Editing a nanobody against a ribonuclease P protein

The target is the ribonuclease P protein component from Clostridia: MPDVAQGLVLMLPERIRLRKSKEFQRVYLDGKAFYGKFITLRVLSRGDLDDTRFGFAPSRKIRRAVDRNLVKRRYREICRKCYPFLKSGYDVVVNIKESAVTATFAELRDDFYGLLKRAGLFLTS

The starting nanobody, numbered sequentially along its chain: DVQLQASGGGSVQAGGSLRLSCVASQNLSSDYTMGWYRQVPGSQRERVALINGAVIWYAGSVEGRFTISRDNAKNSIYLQMNNLKPEDSAVYYCRAMGYYDYWGQGTQVTVSS

Predicted structure:
């Protein structure tokens, strides 16, 4: 636990986060969608060698702010664990469905990893 | 703040071996992904090897020749580099990826034909 202080640590490094509305908009316009149980991944190749970046967008159907923040935090943690093993050069938007609020961490992780695999984003040897 | 100190670089003839070490100044969670990257002048850093627990990845150009390992008790990772080739010449950097993203200062590896 010395390396984890939830109140002091960003769940993802700044440089792999989508932050600007323009960045999200480009992914929505030009990205490919992959549909899961709890999320939709939208994946856009930038055509460069910089790190893949992620944005997390909870559905507006998740009415409570505490629930939206919970699902965002869980997906950021899942992403943090796998991002070093992902291909570079992509912008990814994760649209989080309301069903994610009541899912287990393992269910969320397996759905996310399955979509990343289907999208071809994991590094190959 | 965590500092990563890479060492073990040097000059070697093609076909030779080197072992790189990277020591973290503080304990890092076993949940961190540790790795080795390399950079030739004028190019971007490229991933060489990654380790997180039992999950290991190698770049195709080094698979079968390089072995990454981690000793959590010593806050260290290692890269055993065998059958070195001139194209392996680069500055090698260690990296720790978790809640924070740390880079070491690098160690030079030079392989002569």
């Amino acid at each position: 636990m010395p390396d984890v202080a939830q109140g002091l640590v960003l769940m993802l490094p700044e440089r792999i986060r989508l932050r600007k509305s323009k960045e999200f908009q480009r992914v929505y316009l030009d990205g490919k969608a992959f549909y899961g149980k709890f999320i939709t991944l939208r994946v856009l190749s930038r055509g460069d060698l910089d790190d893949t970046r992620f944005g997390f967008a909870p559905s507006r159907k998740i009415r409570r702010a505490v629930d939206r923040n919970l699902v965002k935090r869980r997906y950021r943690e899942i992403c943090r664990k796998c991002y070093p093993f992902l291909k570079s050069g992509y912008d990814v938007v994760v649209n989080i469905k309301e069903s994610a609020v009541t899912a287990t961490f393992a269910e969320l992780r397996d759905d996310f990893y399955g979509l990343l695999k289907r999208a071809g984003l994991f590094l190959t040897s | 703040d965590v500092q990563l100190q890479a060492s073990g670089g040097g000059s070697v003839q093609a076909g030779g071996s080197l072992r790189l070490s990277c020591v973290a100044s503080q304990n890092l969670s076993s949940d961190y992904t540790m790795g080795w990257y390399r950079q030739v002048p004028g190019s971007q850093r490229e991933r060489v090897a990654l380790i997180n627990g039992a999950v290991i990845w190698y770049a195709g150009s080094v698979e079968g020749r390089f072995t990454i390992s981690r000793d959590n008790a010593k806050n260290s990772i290692y890269l055993q580099m065998n059958n070195l080739k001139p194209e392996d010449s680069a500055v090698y950097y260690c990296r720790a990826m978790g809640y924070y993203d740390y880079w070491g200062q690098g160690t030079q590896v030079t392989v002569s034909s």

Every structure and binding outcome here is a computed prediction, not a measurement.

Problem: Should I expect p.Val55Ile, p.Met97Leu and p.Asp101Ser to boost binding?

Solution: No, expect a large decline. In the parent sequence, CDR2 Val55 rests on target Phe85, while in CDR3 Met97 lies against target Tyr83 and Pro84, and Asp101 forms a salt bridge with target Arg15. Serine cannot supply that charge, but the mutant has no reliable pose, so the cause stays uncertain. The edits are dropped.

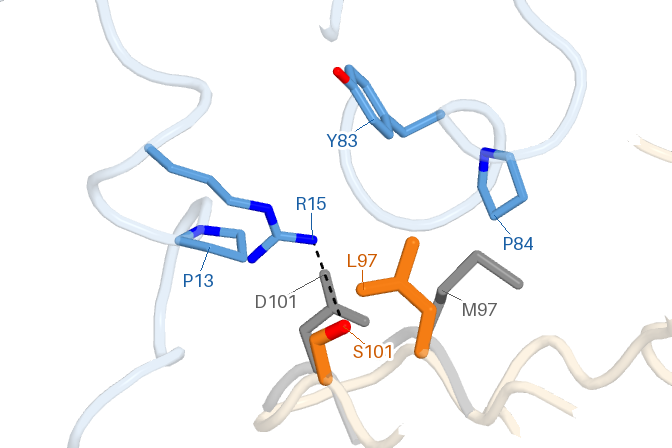
Edits p.Asp101Ser and p.Met97Leu near target Pro13, Arg15, Tyr83 and Pro84, with old side chains gray, new ones orange and target residues blue. In every panel, a dashed line is a polar contact in that particular model; the discussion ignores those that don't recur across predictions.

Problem: How would p.Tyr100Val change the binder's engagement with the target?

Solution: Predicted engagement is about the same. CDR3 Tyr100 leans on target Val9, whereas valine makes no lasting contact, so the ring apparently contributes little. The parent sequence stays.

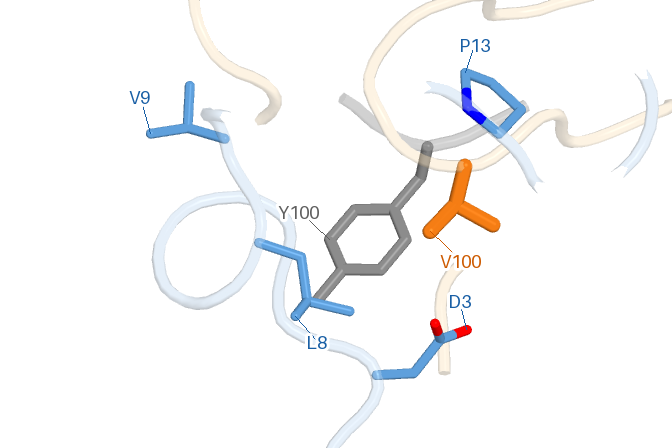
Edit p.Tyr100Val near target Leu8, Val9 and Pro13.

Problem: True or false: a mutant with p.Val55Met, p.Gly98Thr and p.Tyr99Trp would outperform the parent sequence.

Solution: True, it is predicted to bind far better. In CDR3, Tyr99 touches target Val9, Met11 and Arg80 and hydrogen-bonds to Glu77 and Arg80. Tryptophan gives up those bonds but spreads across target Leu10, Met11, Arg76, Glu77 and Arg80, where its broad ring plausibly suits the hydrophobic residues and the long stems of the charged ones. Met55 keeps the contact with target Phe85, and Thr98 only grazes target Arg80. Binder Asn52 also gains a hydrogen bond to the target's Lys81 backbone. No edit can be credited alone, and all three enter the parent sequence.

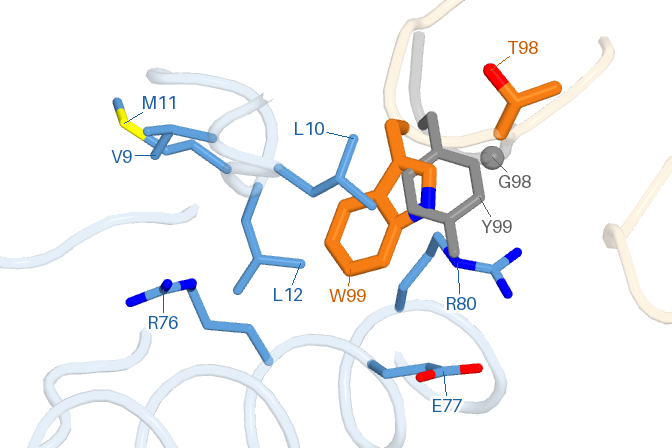
Edits p.Tyr99Trp and p.Gly98Thr near target Leu10, Met11, Arg76, Glu77 and Arg80.

Problem: Should I expect p.Ala54Glu to boost binding?

Solution: Yes, a boost is likely. CDR2 Ala54 has no stable contact, but glutamate reaches a target helix, forming a salt bridge with Arg109 and a hydrogen bond to Tyr113. Binder Met55 also settles against target Cys82 and Tyr113. The longer, acidic side chain seems to exploit a positive charge that alanine leaves unused. This mutant becomes the parent sequence.

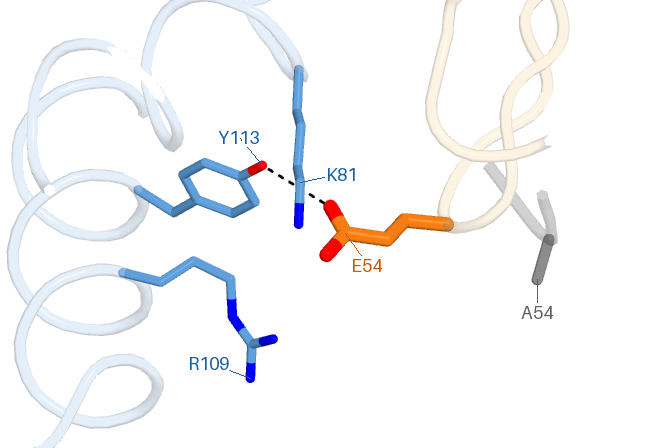
Edit p.Ala54Glu near target Lys81, Arg109 and Tyr113, with the old binder laid onto the new pose.

Problem: How would p.Glu54Gly, p.Thr98Asp and p.Trp99Tyr change engagement?

Solution: They greatly weaken predicted engagement. Glycine loses the links to target Arg109 and Tyr113. Tyr99 stays near target Val9, Leu10 and Met11 but leaves the helix bearing Arg76, Glu77 and Arg80. Asp98 gains a salt bridge with target Arg80, apparently too little to compensate. None is kept.

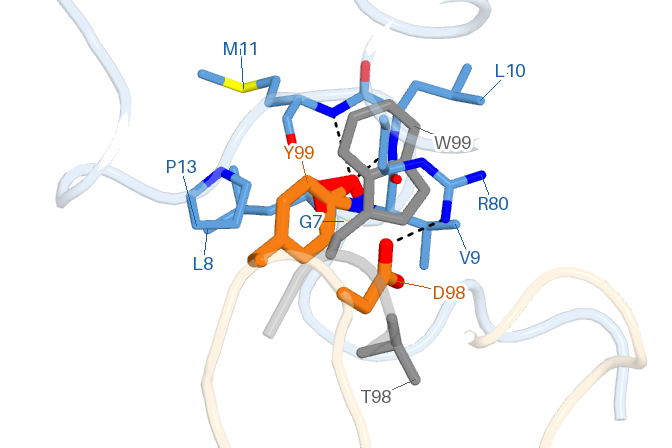
Edits p.Trp99Tyr and p.Thr98Asp near target Val9, Leu10, Met11 and Arg80.

Problem: True or false: a mutant with p.Leu28Phe, p.Leu50Asp and p.Thr98Leu would outperform the parent sequence.

Solution: False, it is predicted to do far worse. CDR1 Leu28 and CDR3 Thr98 have little or no contact to lose, whereas CDR2 Leu50 sits on target Pro84 and Phe85. A charge against those nonpolar rings could be costly, though the mutant's placement is too uncertain to confirm this. The parent sequence stands.

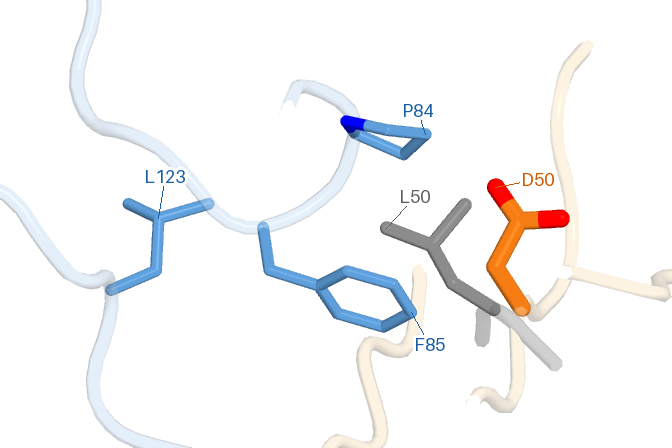
Edit p.Leu50Asp near target Pro84, Phe85 and Leu123.

Problem: Should I expect p.Tyr32Asp, p.Tyr58Val and p.Tyr100Asn to boost binding?

Solution: Yes, the prediction improves. CDR1 Tyr32 lies against target Arg80, and aspartate replaces that packing with a salt bridge. Binder position 58 only brushes target Ser125 before and after, and position 100 stays free. The charge pairing is the likeliest explanation, although it is not tested alone. All three edits are carried forward.

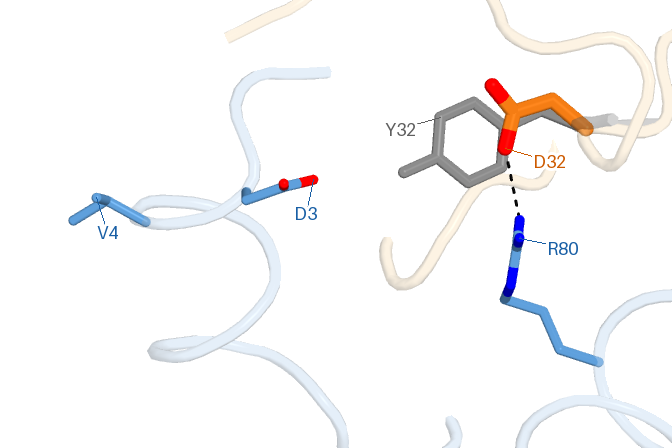
Edit p.Tyr32Asp near target Asp3, Val4 and Arg80.

Problem: How would p.Val58Tyr, p.Met97Ser and p.Trp99Tyr change engagement?

Solution: Modelled engagement falls sharply. Tyr99 retains target Leu10 and Met11 but loses Arg76, Glu77 and Arg80. Ser97 gives up methionine's contact with target Pro84, though its backbone bonds to Arg80, and Tyr58 remains peripheral. Reduced packing by CDR3 may explain the fall. The edits are discarded.

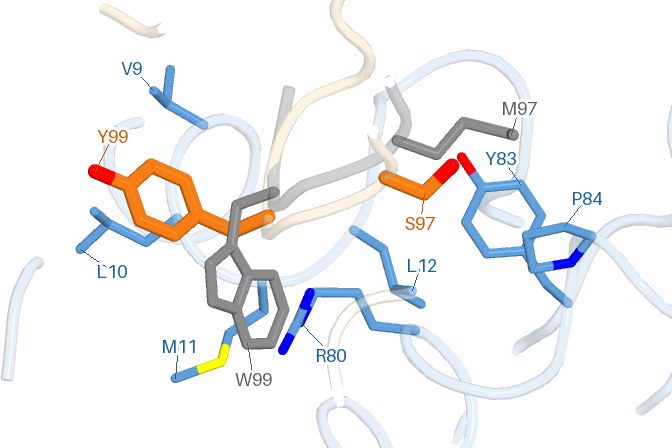
Edits p.Trp99Tyr and p.Met97Ser near target Leu10, Met11, Arg80 and Pro84.

Problem: True or false: a mutant with p.Trp57Tyr, p.Ala59Tyr and p.Tyr102Phe would outperform the parent sequence.

Solution: False, it is expected to bind far worse. CDR2 Trp57 covers target Phe85 and Leu123 and hydrogen-bonds to the Thr124 backbone. Tyrosine keeps the packing but not the bond, while binder positions 59 and 102 make no steady contact either way. Binder Arg47 also loses its bond to target Ser88, and Trp99 lifts off target Leu10 and Met11, suggesting a wider disturbance. Nothing is retained.

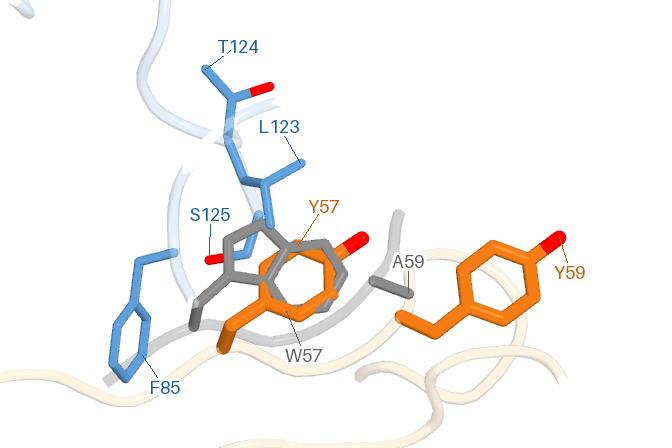
Edits p.Trp57Tyr and p.Ala59Tyr near target Phe85, Leu123, Thr124 and Ser125.

Problem: Should I expect p.Met55Ile, p.Val58Tyr and p.Trp99Tyr to boost binding?

Solution: No, expect a steep decline. The shorter, branched Ile55 holds target Phe85 but not Cys82, and neighbouring Glu54 loses its bond to target Tyr113. Tyr58 still only skims target Ser125. Tyr99 hydrogen-bonds to target Glu77 but no longer covers Met11 or Arg76, again suggesting that the smaller ring spans this surface less well. The parent sequence stays.

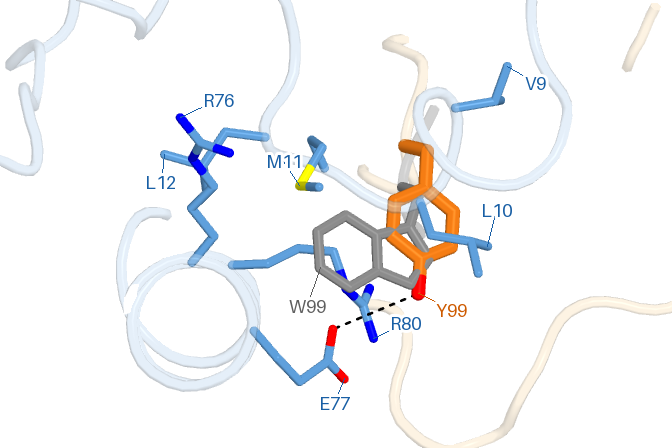
Edit p.Trp99Tyr near target Val9, Leu10, Met11, Arg76, Glu77 and Arg80.

Problem: How would p.Ile56Val change engagement?

Solution: It leaves predicted engagement essentially unchanged. Either residue at this CDR2 position makes only glancing contact with target Phe85, so trimming a carbon probably costs little. The edit is not adopted.

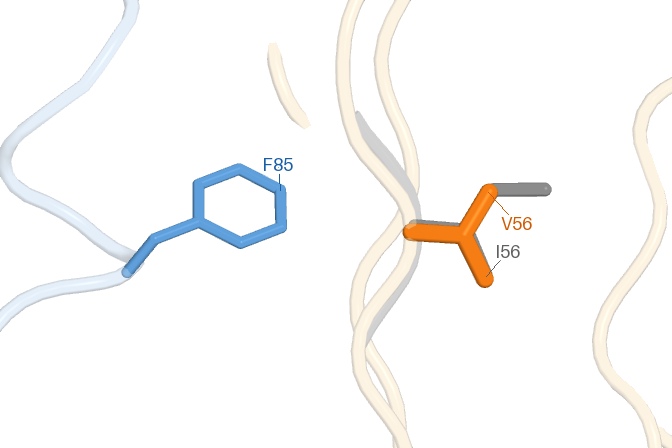
Edit p.Ile56Val near target Phe85.

Problem: True or false: the p.Asn52Gln mutant would outperform the parent sequence.

Solution: False, it is predicted to underperform by a wide margin. CDR2 Asn52 rests on target Phe85 and hydrogen-bonds to the Lys81 backbone. Glutamine, one carbon longer, bonds to target Tyr113 instead, and the pose shifts. Binder Asp32 switches from target Arg80 to Lys81, while Asp31 loses Lys81. Since the amide group is the same, reach appears to be what matters. Asn52 stays.

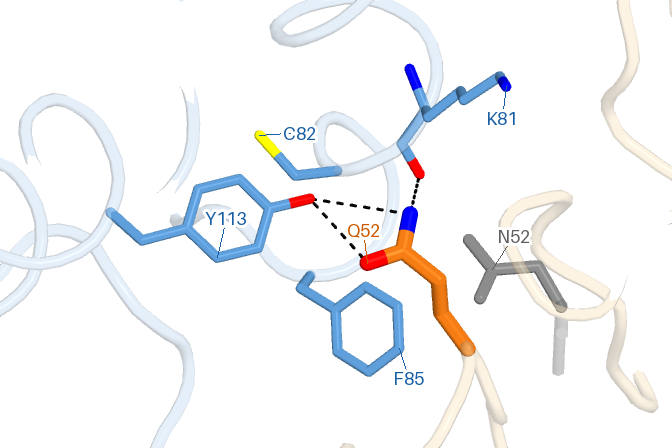
Edit p.Asn52Gln near target Lys81, Cys82, Phe85 and Tyr113.

Problem: Should I expect p.Asp31Tyr, p.Ile56Ser and p.Arg95Tyr to boost binding?

Solution: No, expect no real change. CDR1 Asp31 forms salt bridges with target Arg80 and Lys81, whereas tyrosine merely lies against Lys81. In CDR3, Tyr95 removes a positive charge close to target Arg15, and Ser56 stays marginal. Relief of repulsion may offset the lost attraction, or neither may matter much. The parent sequence is unchanged.

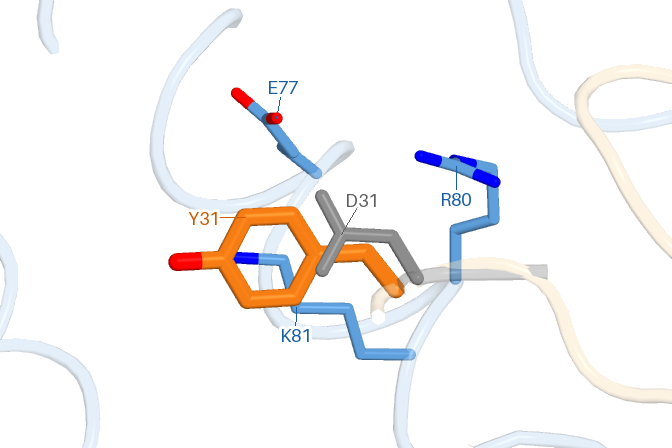
Edit p.Asp31Tyr near target Glu77, Arg80 and Lys81.

Problem: How would p.Leu50Tyr, p.Met97Tyr and p.Thr98Gln change engagement?

Solution: They are predicted to weaken it severely. Binder Leu50 and Met97 both meet target Pro84, so two aromatic replacements might crowd it, while Thr98 has only slight contact with target Arg80. No dependable pose emerges to check that idea, and the edits are dropped.

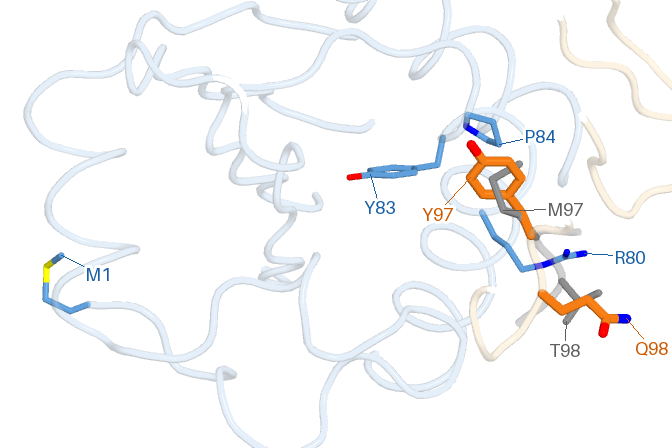
Edits p.Met97Tyr and p.Thr98Gln near target Arg80, Tyr83 and Pro84.

Problem: True or false: a mutant with p.Asp31Asn, p.Leu50Phe and p.Asp101Tyr would outperform the parent sequence.

Solution: False, its predicted binding is far worse. Asn31 loses the salt bridges to target Arg80 and Lys81, and Tyr101 trades its salt bridge with target Arg15 for packing and a hydrogen bond. Phe50 still meets target Pro84 and Phe85, but binder Trp99 loses target Arg76 and Glu77. Lost charges and added bulk could both contribute. None is kept.

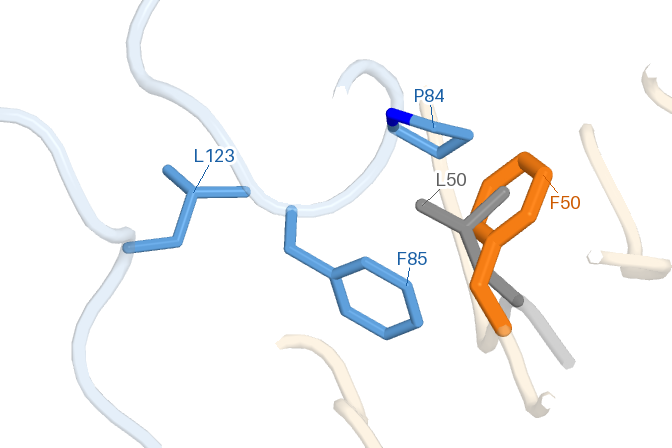
Edit p.Leu50Phe near target Pro84, Phe85 and Leu123.

Problem: Should I expect p.Asp31Glu, p.Ile51Leu and p.Thr98Val to boost binding?

Solution: No, expect a decline. Glu31 pairs with target Lys81 but no longer with Arg80. Leu51 and Val98, like their predecessors, scarcely reach target Phe85 and Arg80, respectively. The earlier Tyr31 mutant loses that Arg80 pairing without a net penalty, so the contacts do not settle the cause. The parent sequence stands.

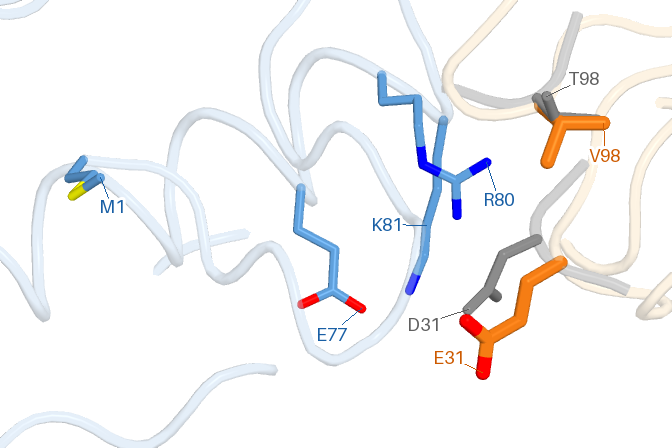
Edits p.Asp31Glu and p.Thr98Val near target Glu77, Arg80 and Lys81.

Problem: How would p.Asp31Ser, p.Glu54Trp and p.Trp99Tyr change engagement?

Solution: They greatly weaken modelled engagement. Ser31 hydrogen-bonds to target Lys81 in place of aspartate's salt bridges. Trp54 lies on target Lys81, Arg109 and Tyr113 but offers no opposing charge, and Tyr99 holds only target Met11. Binder Asp101 also parts from target Arg15. These losses probably add up, and the edits are discarded.

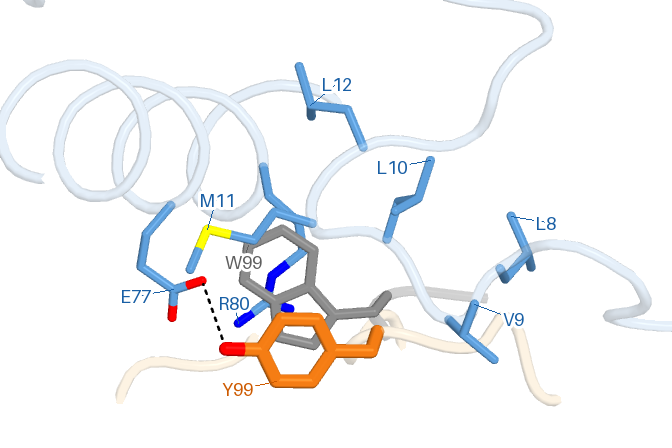
Edit p.Trp99Tyr near target Leu10, Met11, Glu77 and Arg80.

The best design carries p.Tyr32Asp, p.Ala54Glu, p.Val55Met, p.Tyr58Val, p.Gly98Thr, p.Tyr99Trp and p.Tyr100Asn. It has a confidently modelled interface and is predicted to bind far better than the starting nanobody.

Its sequence is: DVQLQASGGGSVQAGGSLRLSCVASQNLSSDDTMGWYRQVPGSQRERVALINGEMIWVAGSVEGRFTISRDNAKNSIYLQMNNLKPEDSAVYYCRAMTWNDYWGQGTQVTVSS

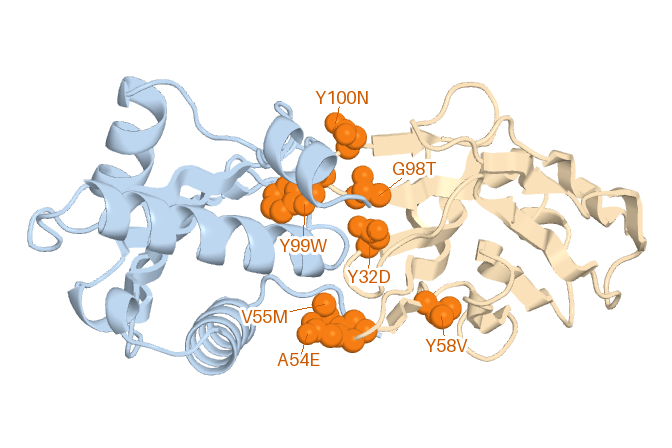
The whole final complex, with the target pale blue, the binder pale orange and side chains that differ from the start as orange spheres.

The predictions favor a nonpolar core around target Pro84, Phe85 and Leu123, supplied by binder Leu50, Met55, Trp57 and Met97, with framework Arg47 hydrogen-bonding alongside. They also favor tryptophan at binder position 99, spanning target Leu10 and Met11 and the helix from Arg76 to Arg80, and a short amide at position 52 for the target's Lys81 backbone. Around these, acidic side chains suit the target's arginines: Glu54 for Arg109, Asp32 for Arg80 and Asp101 for Arg15. Binder positions 56 and 100 appear tolerant.

The predictions argue against lengthening Asn52, removing the acid at 54, returning Trp99 to tyrosine, shrinking Trp57, or placing a charge or aromatic ring at 50. Only the preferences for Glu54 over alanine and Asn52 over glutamine rest on single edits, so the others are less certain.